# Variants of an antibody Fv modelled against archaeal ribosomal protein L14e

Target, archaeal 50S ribosomal protein L14e: MIIMEIGRVCIKTKGREAGQKVVVLSDVKSGKVLVDGEKVKRKECNVLHLFPLKDKVSVGKDAKHEEVVKVLKG

Starting Fv: VH: QVQLVQSGAEVKKPGASVKVSCKASGYTFTSESINWVRQATGQGLEWMGWIFPKLGLTGYAQKFQGRVTMTRNTSISTAYMELSSLRSEDTAVYYCARDKKEKDAYLFPYWGQGTTVTVSS VL: QSVLTQPPSVSAAPGQKVTISCSGSSSNIGKNSVSWYQQLPGTAPKLLIYDNDERASGIPDRFSGSKSGTSATLGITGLQTGDEADYYCGTEEDSINNPVVFGGGTKLTVL

In silico complex, binder last:
Amino acid sequence: MIIMEIGRVCIKTKGREAGQKVVVLSDVKSGKVLVDGEKVKRKECNVLHLFPLKDKVSVGKDAKHEEVVKVLKG
Amino acid sequence: QVQLVQSGAEVKKPGASVKVSCKASGYTFTSESINWVRQATGQGLEWMGWIFPKLGLTGYAQKFQGRVTMTRNTSISTAYMELSSLRSEDTAVYYCARDKKEKDAYLFPYWGQGTTVTVSS
Amino acid sequence: QSVLTQPPSVSAAPGQKVTISCSGSSSNIGKNSVSWYQQLPGTAPKLLIYDNDERASGIPDRFSGSKSGTSATLGITGLQTGDEADYYCGTEEDSINNPVVFGGGTKLTVL
């Protein structure tokens, strides 16, 4: 089972940003995680509105947006 | 002006499969998830799963894992739901439904007209 | 047993008011928004209420919604014979593979 954790790459499945890649930047809290992506500004997101991929990237919870974009492209 | 038009009624025997289509118009088909919901005669609504057409990603309700396959053909803006190993309790009306565009939630303002699937000996 | 519990039927006369309850739990209604759907005979469901109390486009203000704790209520005033339908509550469930749950439905009869 793929786990929702810091560094997990996901696809948003709901809202205006549906289809965009994001990286998880926090632990799950009350069913939500902090996400950030190239075309998704950093925000909390319901874990049930994310599709987790097998990919996991090396980032910390304090990573800057530019760092997140770089690891998603790399 | 969003429309979801589904394929016609089906009669099947137990053990067979059925594939229901849902043709979308009036919006960018690839940008929004299509959900499938069924309703047995005289009973309530039961969510089956979703497909995100741009990437072909799917999520299925646990009850249908292993029996349901959701696909799409983006060139004709059509989603499909195939249910295999049919049983009499699969007799239902099958609906496709689209999410509300601006909401980050499972909310369905647009529904197809429904496809009746009857499974009988 | 249905995750969300609704009365099987309610009835009232034209012009009257009716309420339809929807009872859930802390893992669904208690933490997630409630929606309501109307299903007229022989038709697909139609979204009436979302986000607990927001009317969908084109829905008259005699339809209202509210939520308290783990329960939700649909209110309909000024009942018309055209309101005779099945009504379903819906919400998200704290479950990766079953995130969408509905109530069992309430048949409204307008007498």

The site comprised target strand residues I11, K12, G19, K43, N46 and F51, together with target loop residues T13 to A18, S30, L48 and H49. It thus combined basic side chains with nonpolar surface. Binder residues are marked VH or VL and numbered sequentially along each chain, not by an antibody scheme.

All structures and outcomes were computed, and none was tested by experiment. Each variant was made from and compared with the reference, the best design up to that point. The first reference was the starting Fv, which could not be placed reliably on the target.

## 1. VH N35Y

VH N35Y, in CDR-H1, was predicted to be harmful and was not kept. It replaced a small amide with a bulky aromatic ring. Neither design had a dependable pose, so contacts could not explain the decline.

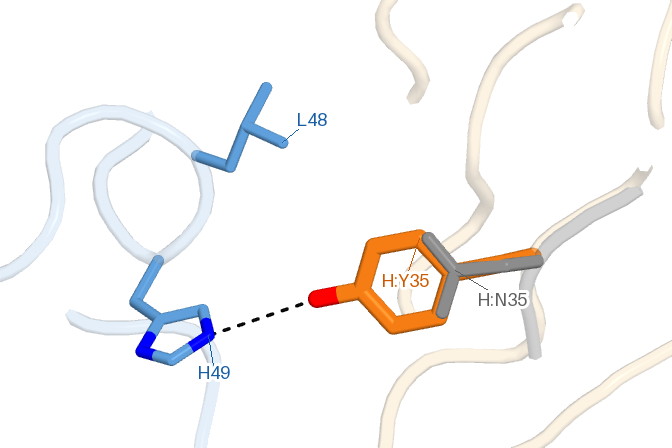
VH N35Y near target L48 and H49, with the old binder laid onto the new pose (old side chain gray, new one orange, target residues blue). In every panel, a dashed line is a polar contact in that particular model; the text goes by what most predictions agree on, which may be fewer bonds.

## 2. VH D99P and VL S95R

Combining VH D99P in CDR-H3 with VL S95R in CDR-L3 was predicted to be harmful, and both were dropped. The first edit removed a negative charge and constrained the backbone, while the second added a long, positive side chain. The pose remained uncertain, and neither edit could be blamed individually.

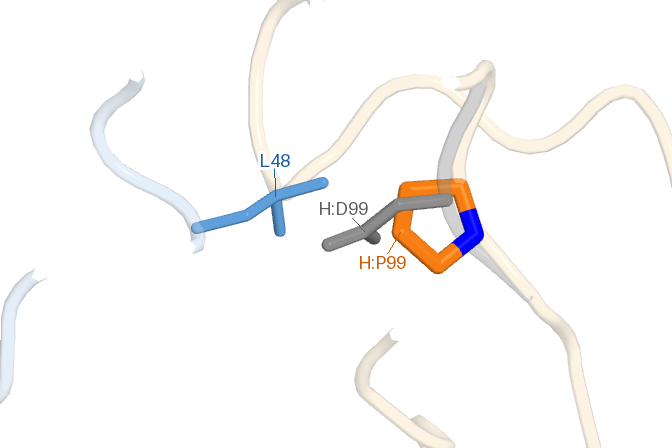
VH D99P near target L48, with the old binder laid onto the new pose.

## 3. VL E92D

The prediction for VL E92D, in CDR-L3, was harmful, so the glutamate stayed. Aspartate preserved the charge on a side chain one methylene shorter. Reach may therefore have mattered, although neither model was settled enough to show a lost contact.

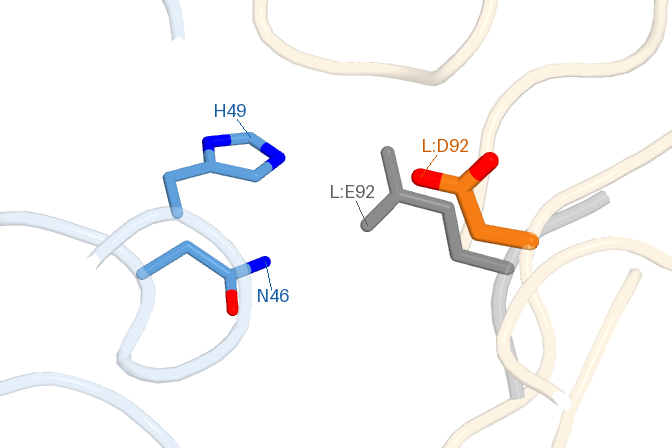
VL E92D with target N46 and H49.

## 4. VH S31G

VH S31G, in CDR-H1, was predicted to be harmless but offered no gain, and the reference was unchanged. The serine's contacts could not be assigned, and the glycine made no consistent contact with the target. The hydroxyl side chain appeared dispensable in this background.

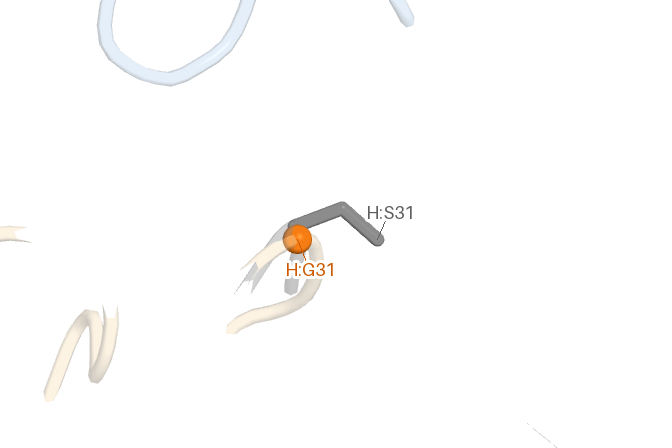
VH S31G, with no target residue near enough to be drawn.

## 5. VH L55Y and VH Y106F

Together, VH L55Y in CDR-H2 and VH Y106F in CDR-H3 were predicted to be helpful, and this variant became the reference. Unlike the starting Fv, it had a well-defined interface. VH Y55 lay against target I11 and G19 and formed a hydrogen bond to the backbone of that glycine. VH F106 packed against target K14 and H49.

Tyrosine offered a hydrogen-bonding group that leucine lacked, while phenylalanine kept a ring without a hydroxyl that could be costly to bury. Either change might have favored the pose, but their contributions were not separated.

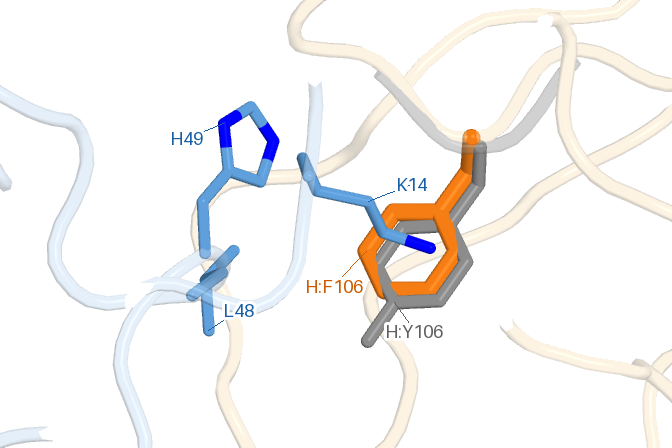
VH Y106F with target K14, L48 and H49.

## 6. VH S33V

In CDR-H1, VH S33V was predicted to be strongly harmful and was discarded. The serine had only grazed target T13 and K14, yet with valine the Fv no longer had a reliable placement. A branched, nonpolar side chain may have fitted poorly so close to the target loop.

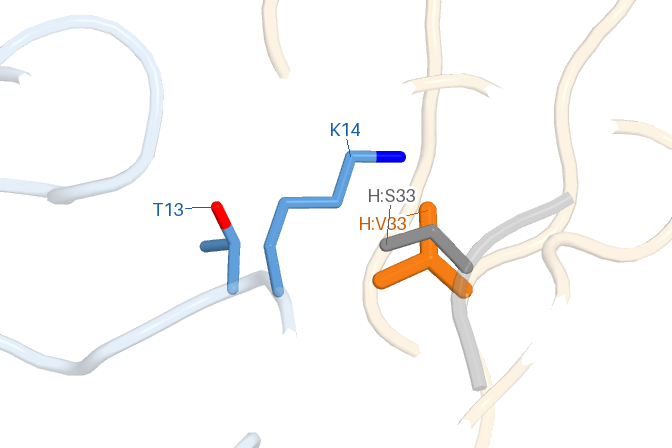
VH S33V with target T13 and K14.

## 7. VH L57R

VH L57R, in CDR-H2, was predicted to be very harmful, and the leucine was retained. It had rested on target I11 and F51, whereas the arginine variant had no dependable pose. These strand residues formed a hydrophobic patch, probably a poor setting for a long, charged side chain.

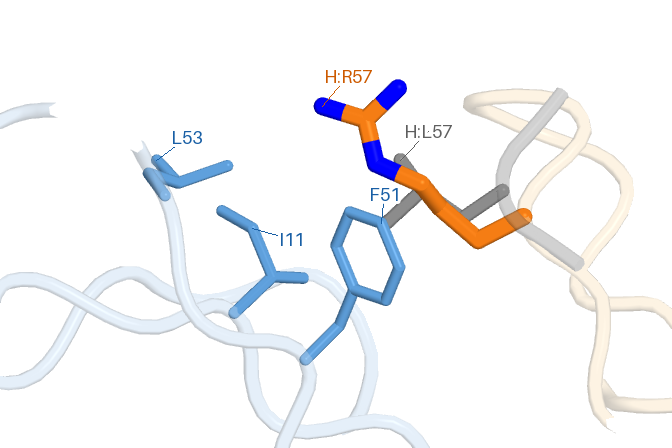
VH L57R with target I11, F51 and L53.

## 8. VH L57H and VL I96N

Pairing VH L57H in CDR-H2 with VL I96N in CDR-L3 was predicted to be strongly harmful, and neither was kept. In the reference, VH L57 covered target I11 and F51, and VL I96 lay against target L48. With both made more polar, the pose became uncertain. Loss of hydrophobic packing was a plausible cause, though the share due to each edit was unknown.

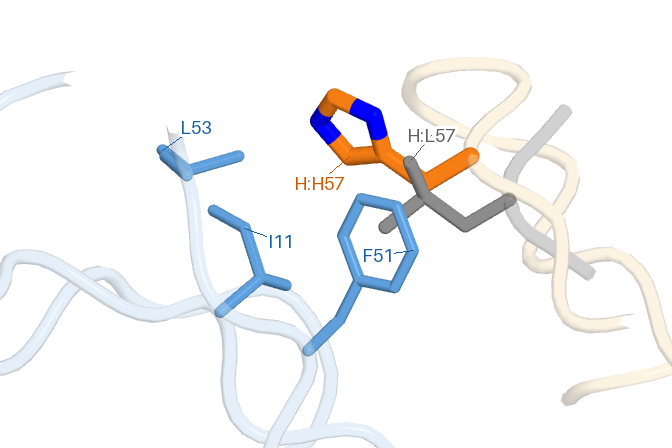
VH L57H with target I11, F51 and L53.

## 9. VH D104Q

The CDR-H3 edit VH D104Q was predicted to be highly harmful and was rejected. The aspartate had formed a salt bridge with target K12 and packed against target K14; the variant could not be positioned with confidence. Glutamine is neutral and longer, which suggested that a short acidic side chain helped hold the loop against these lysines.

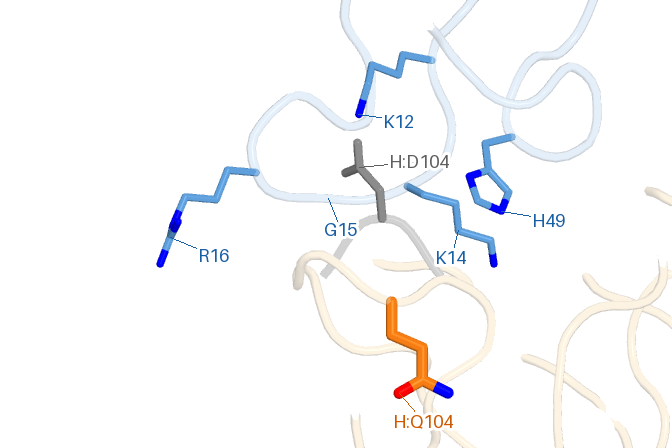
VH D104Q with target K12, K14, G15, R16 and H49, the variant being laid onto the earlier design's pose.

## 10. VL S95N

VL S95N, in CDR-L3, was predicted to be helpful and entered the reference. Serine and asparagine each made only marginal contact with target L48. The side chain stayed polar and neutral while growing somewhat, and the contacts did not explain the gain.

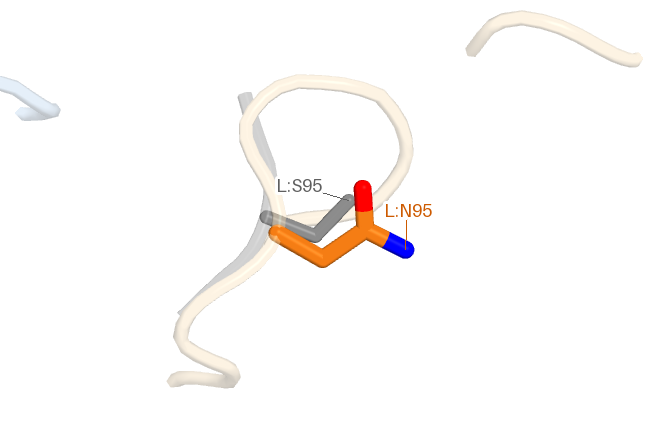
VL S95N, with no target residue close enough to be shown.

## 11. VH S33V

Made in the reference that now carried VL N95, VH S33V was predicted to be harmful, and serine again stayed. This time the pose was interpretable. The serine's light contact with target T13 and K14 gave way to valine packing on target T13. VH F52 also gained contact with target I11, and VH D104 no longer sat near the like-charged target E17.

These changes looked favorable in isolation and did not account for the result. The extra bulk may have shifted the surrounding loops into a poorer overall fit.

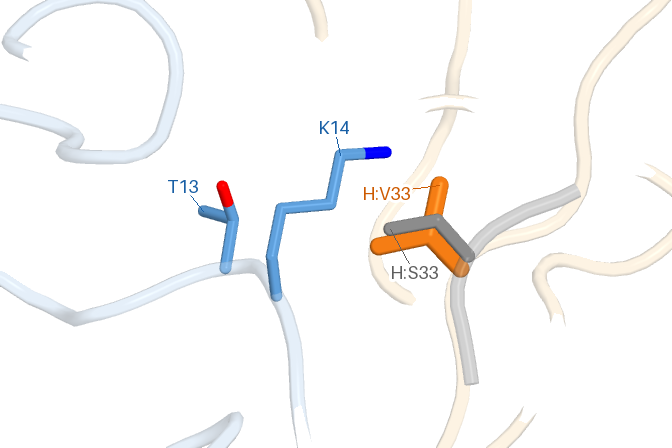
VH S33V beside target T13 and K14.

## 12. VH F52L and VL I96M

The variant with VH F52L in CDR-H2 and VL I96M in CDR-L3 was predicted to be harmful and was set aside. VH F52 had packed against target A18 and G19, whereas leucine merely brushed target I11, K12 and G19. VL M96 kept the isoleucine's contact with target L48 and also reached target V47.

A flat ring can lie closely over small residues such as alanine and glycine, so its loss offered one explanation. The methionine was not tested alone, however, and could also have contributed.

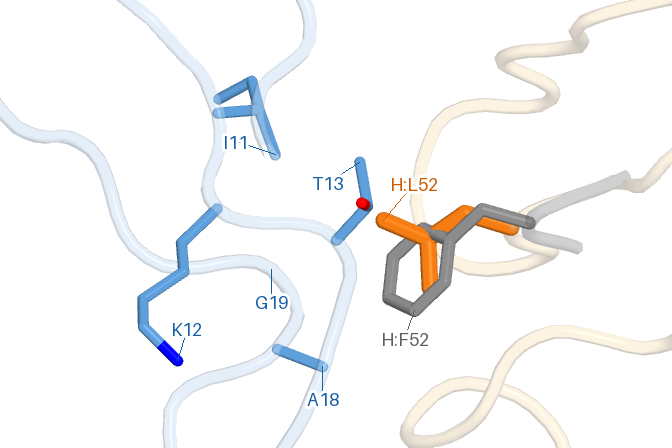
VH F52L with target I11, K12, T13, A18 and G19.

## 13. VH E32L

The prediction for VH E32L, in CDR-H1, was helpful, and the edit was carried forward. The glutamate had no persistent target contact, while leucine just reached target G15. So slight a contact explained little. Removing a charge near the interface or altering the loop's own packing might have played a part.

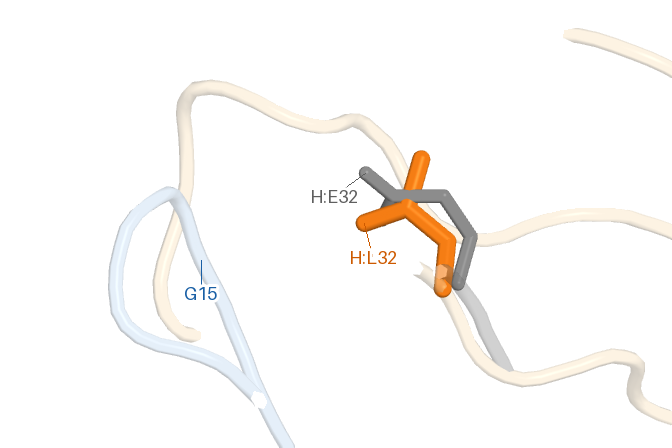
VH E32L with target G15.

## 14. VH K103Q and VL P99I

VH K103Q in CDR-H3 and VL P99I in CDR-L3 were jointly predicted to be helpful, giving a new reference. VH Q103 preserved the lysine's backbone-to-backbone hydrogen bond with target G15, and VL I99 packed against target L48 as proline had.

The unchanged partners left the gain unexplained. Less positive charge near a basic site, or a better nonpolar fit against the target leucine, could have helped, but neither edit was isolated.

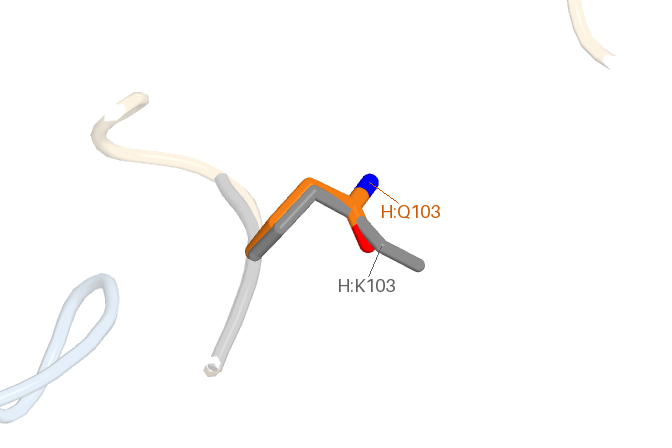
VH K103Q, with no target residue near enough to appear.

## 15. VH E102D

In CDR-H3, VH E102D was predicted to be harmless, with no advantage, and was not adopted. Both acids made only glancing contact with target R16. With the charge preserved, side-chain length seemed to matter little here.

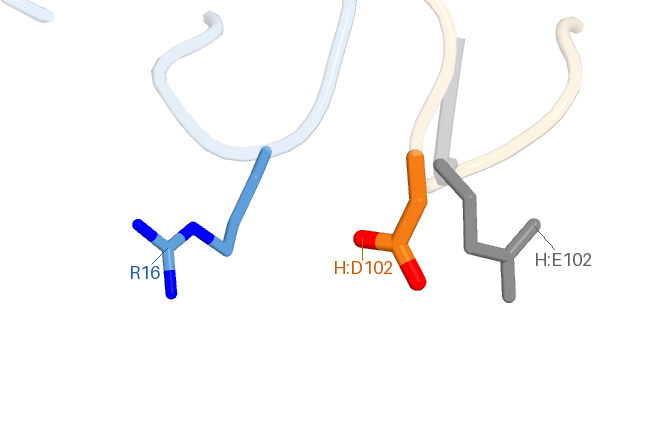
VH E102D with target R16.

## 16. VH L57N

The CDR-H2 edit VH L57N was predicted to be strongly harmful and was dropped. Asparagine still met target F51 but lost the leucine's contact with target I11, and VH W50 lost its packing on target F51. Because asparagine resembles leucine in shape, the result pointed to a need for nonpolar character, consistent with the arginine and histidine variants.

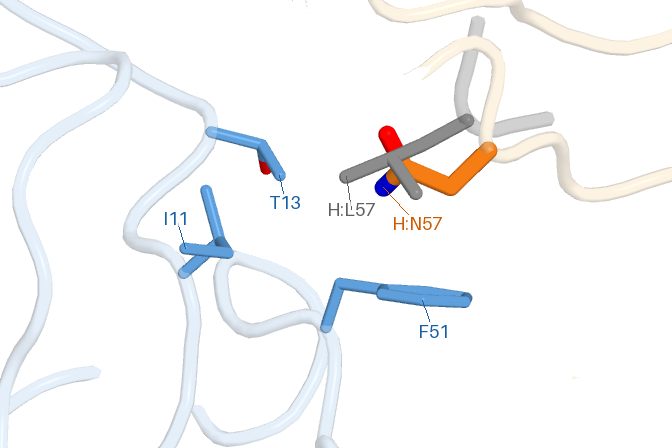
VH L57N with target I11, T13 and F51.

## 17. VH S33I

VH S33I, in CDR-H1, was predicted to be very harmful, leaving the reference as it was. Isoleucine packed against target T13 and K14, which serine had only skimmed, and VH F52 gained contact with target I11 and T13. However, VH W50 lost its packing on target T13, VH K101 its backbone hydrogen bond with target R16, and VH D104 its packing on target K14.

The larger side chain appeared to make its own contacts at the expense of others. Both valine variants likewise suggested that this position suited a small or polar residue.

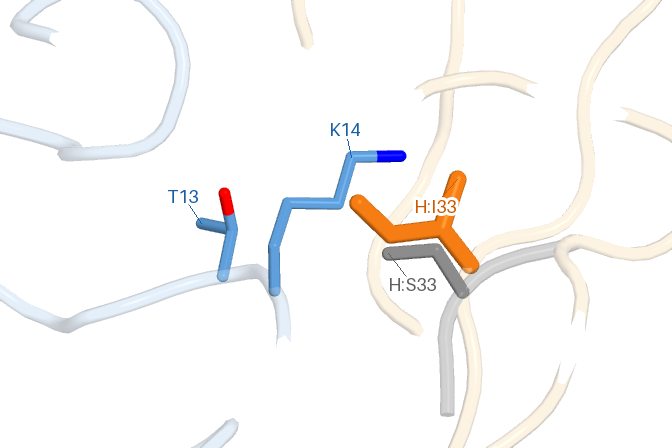
VH S33I with target T13 and K14.

## Final design

The best design was variant 14, which carried VH E32L, L55Y, K103Q and Y106F with VL S95N and P99I. It was predicted to be far better than the starting Fv, and its interface was modelled with confidence.

Final Fv: VH: QVQLVQSGAEVKKPGASVKVSCKASGYTFTSLSINWVRQATGQGLEWMGWIFPKYGLTGYAQKFQGRVTMTRNTSISTAYMELSSLRSEDTAVYYCARDKKEQDAFLFPYWGQGTTVTVSS VL: QSVLTQPPSVSAAPGQKVTISCSGSSSNIGKNSVSWYQQLPGTAPKLLIYDNDERASGIPDRFSGSKSGTSATLGITGLQTGDEADYYCGTEEDNINNIVVFGGGTKLTVL

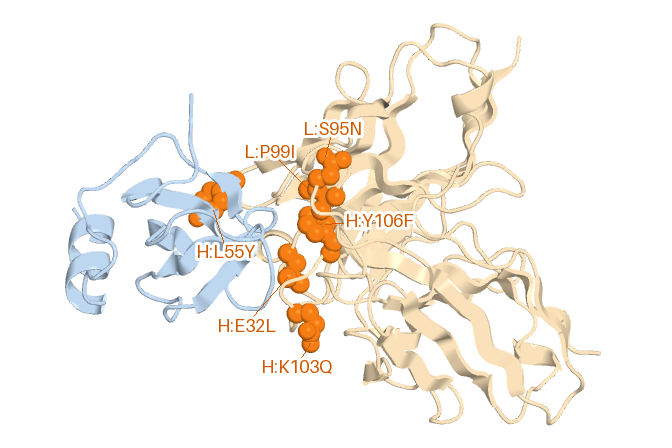
The whole final complex, with the target pale blue, the binder pale orange and side chains that differ from the start as orange spheres.

## What the target wants from a binder

The predictions favored nonpolar cover for the target's strands. VH L57 lay on target I11 and F51, VH W50 on target T13 and F51, and VH F52 on target A18 and G19. VH Y55 combined packing on target I11 and G19 with a hydrogen bond to the target backbone. Aliphatic VL I96 and VL I99 covered target L48, while aromatic VH F106 met target K14 and H49.

The favored design paired the target lysines with short acids, VH D104 with target K12 and VH D99 with target K14. VL E92 hydrogen-bonded to target H49, possibly explaining the preference for glutamate's reach. VH K101 and VH Q103 bonded through their backbones to target R16 and G15, respectively, so loop geometry probably mattered there. Like charges remained close between VH K101 and target R16, and between VH D104 and target E17.

The predictions also favored leucine at VH 32 and asparagine at VL 95, for reasons the contacts left open. They argued most strongly against polar or charged residues at VH 57, replacing the acid at VH 104 with glutamine, and branched hydrophobic residues at VH 33, where serine fared best despite making less contact.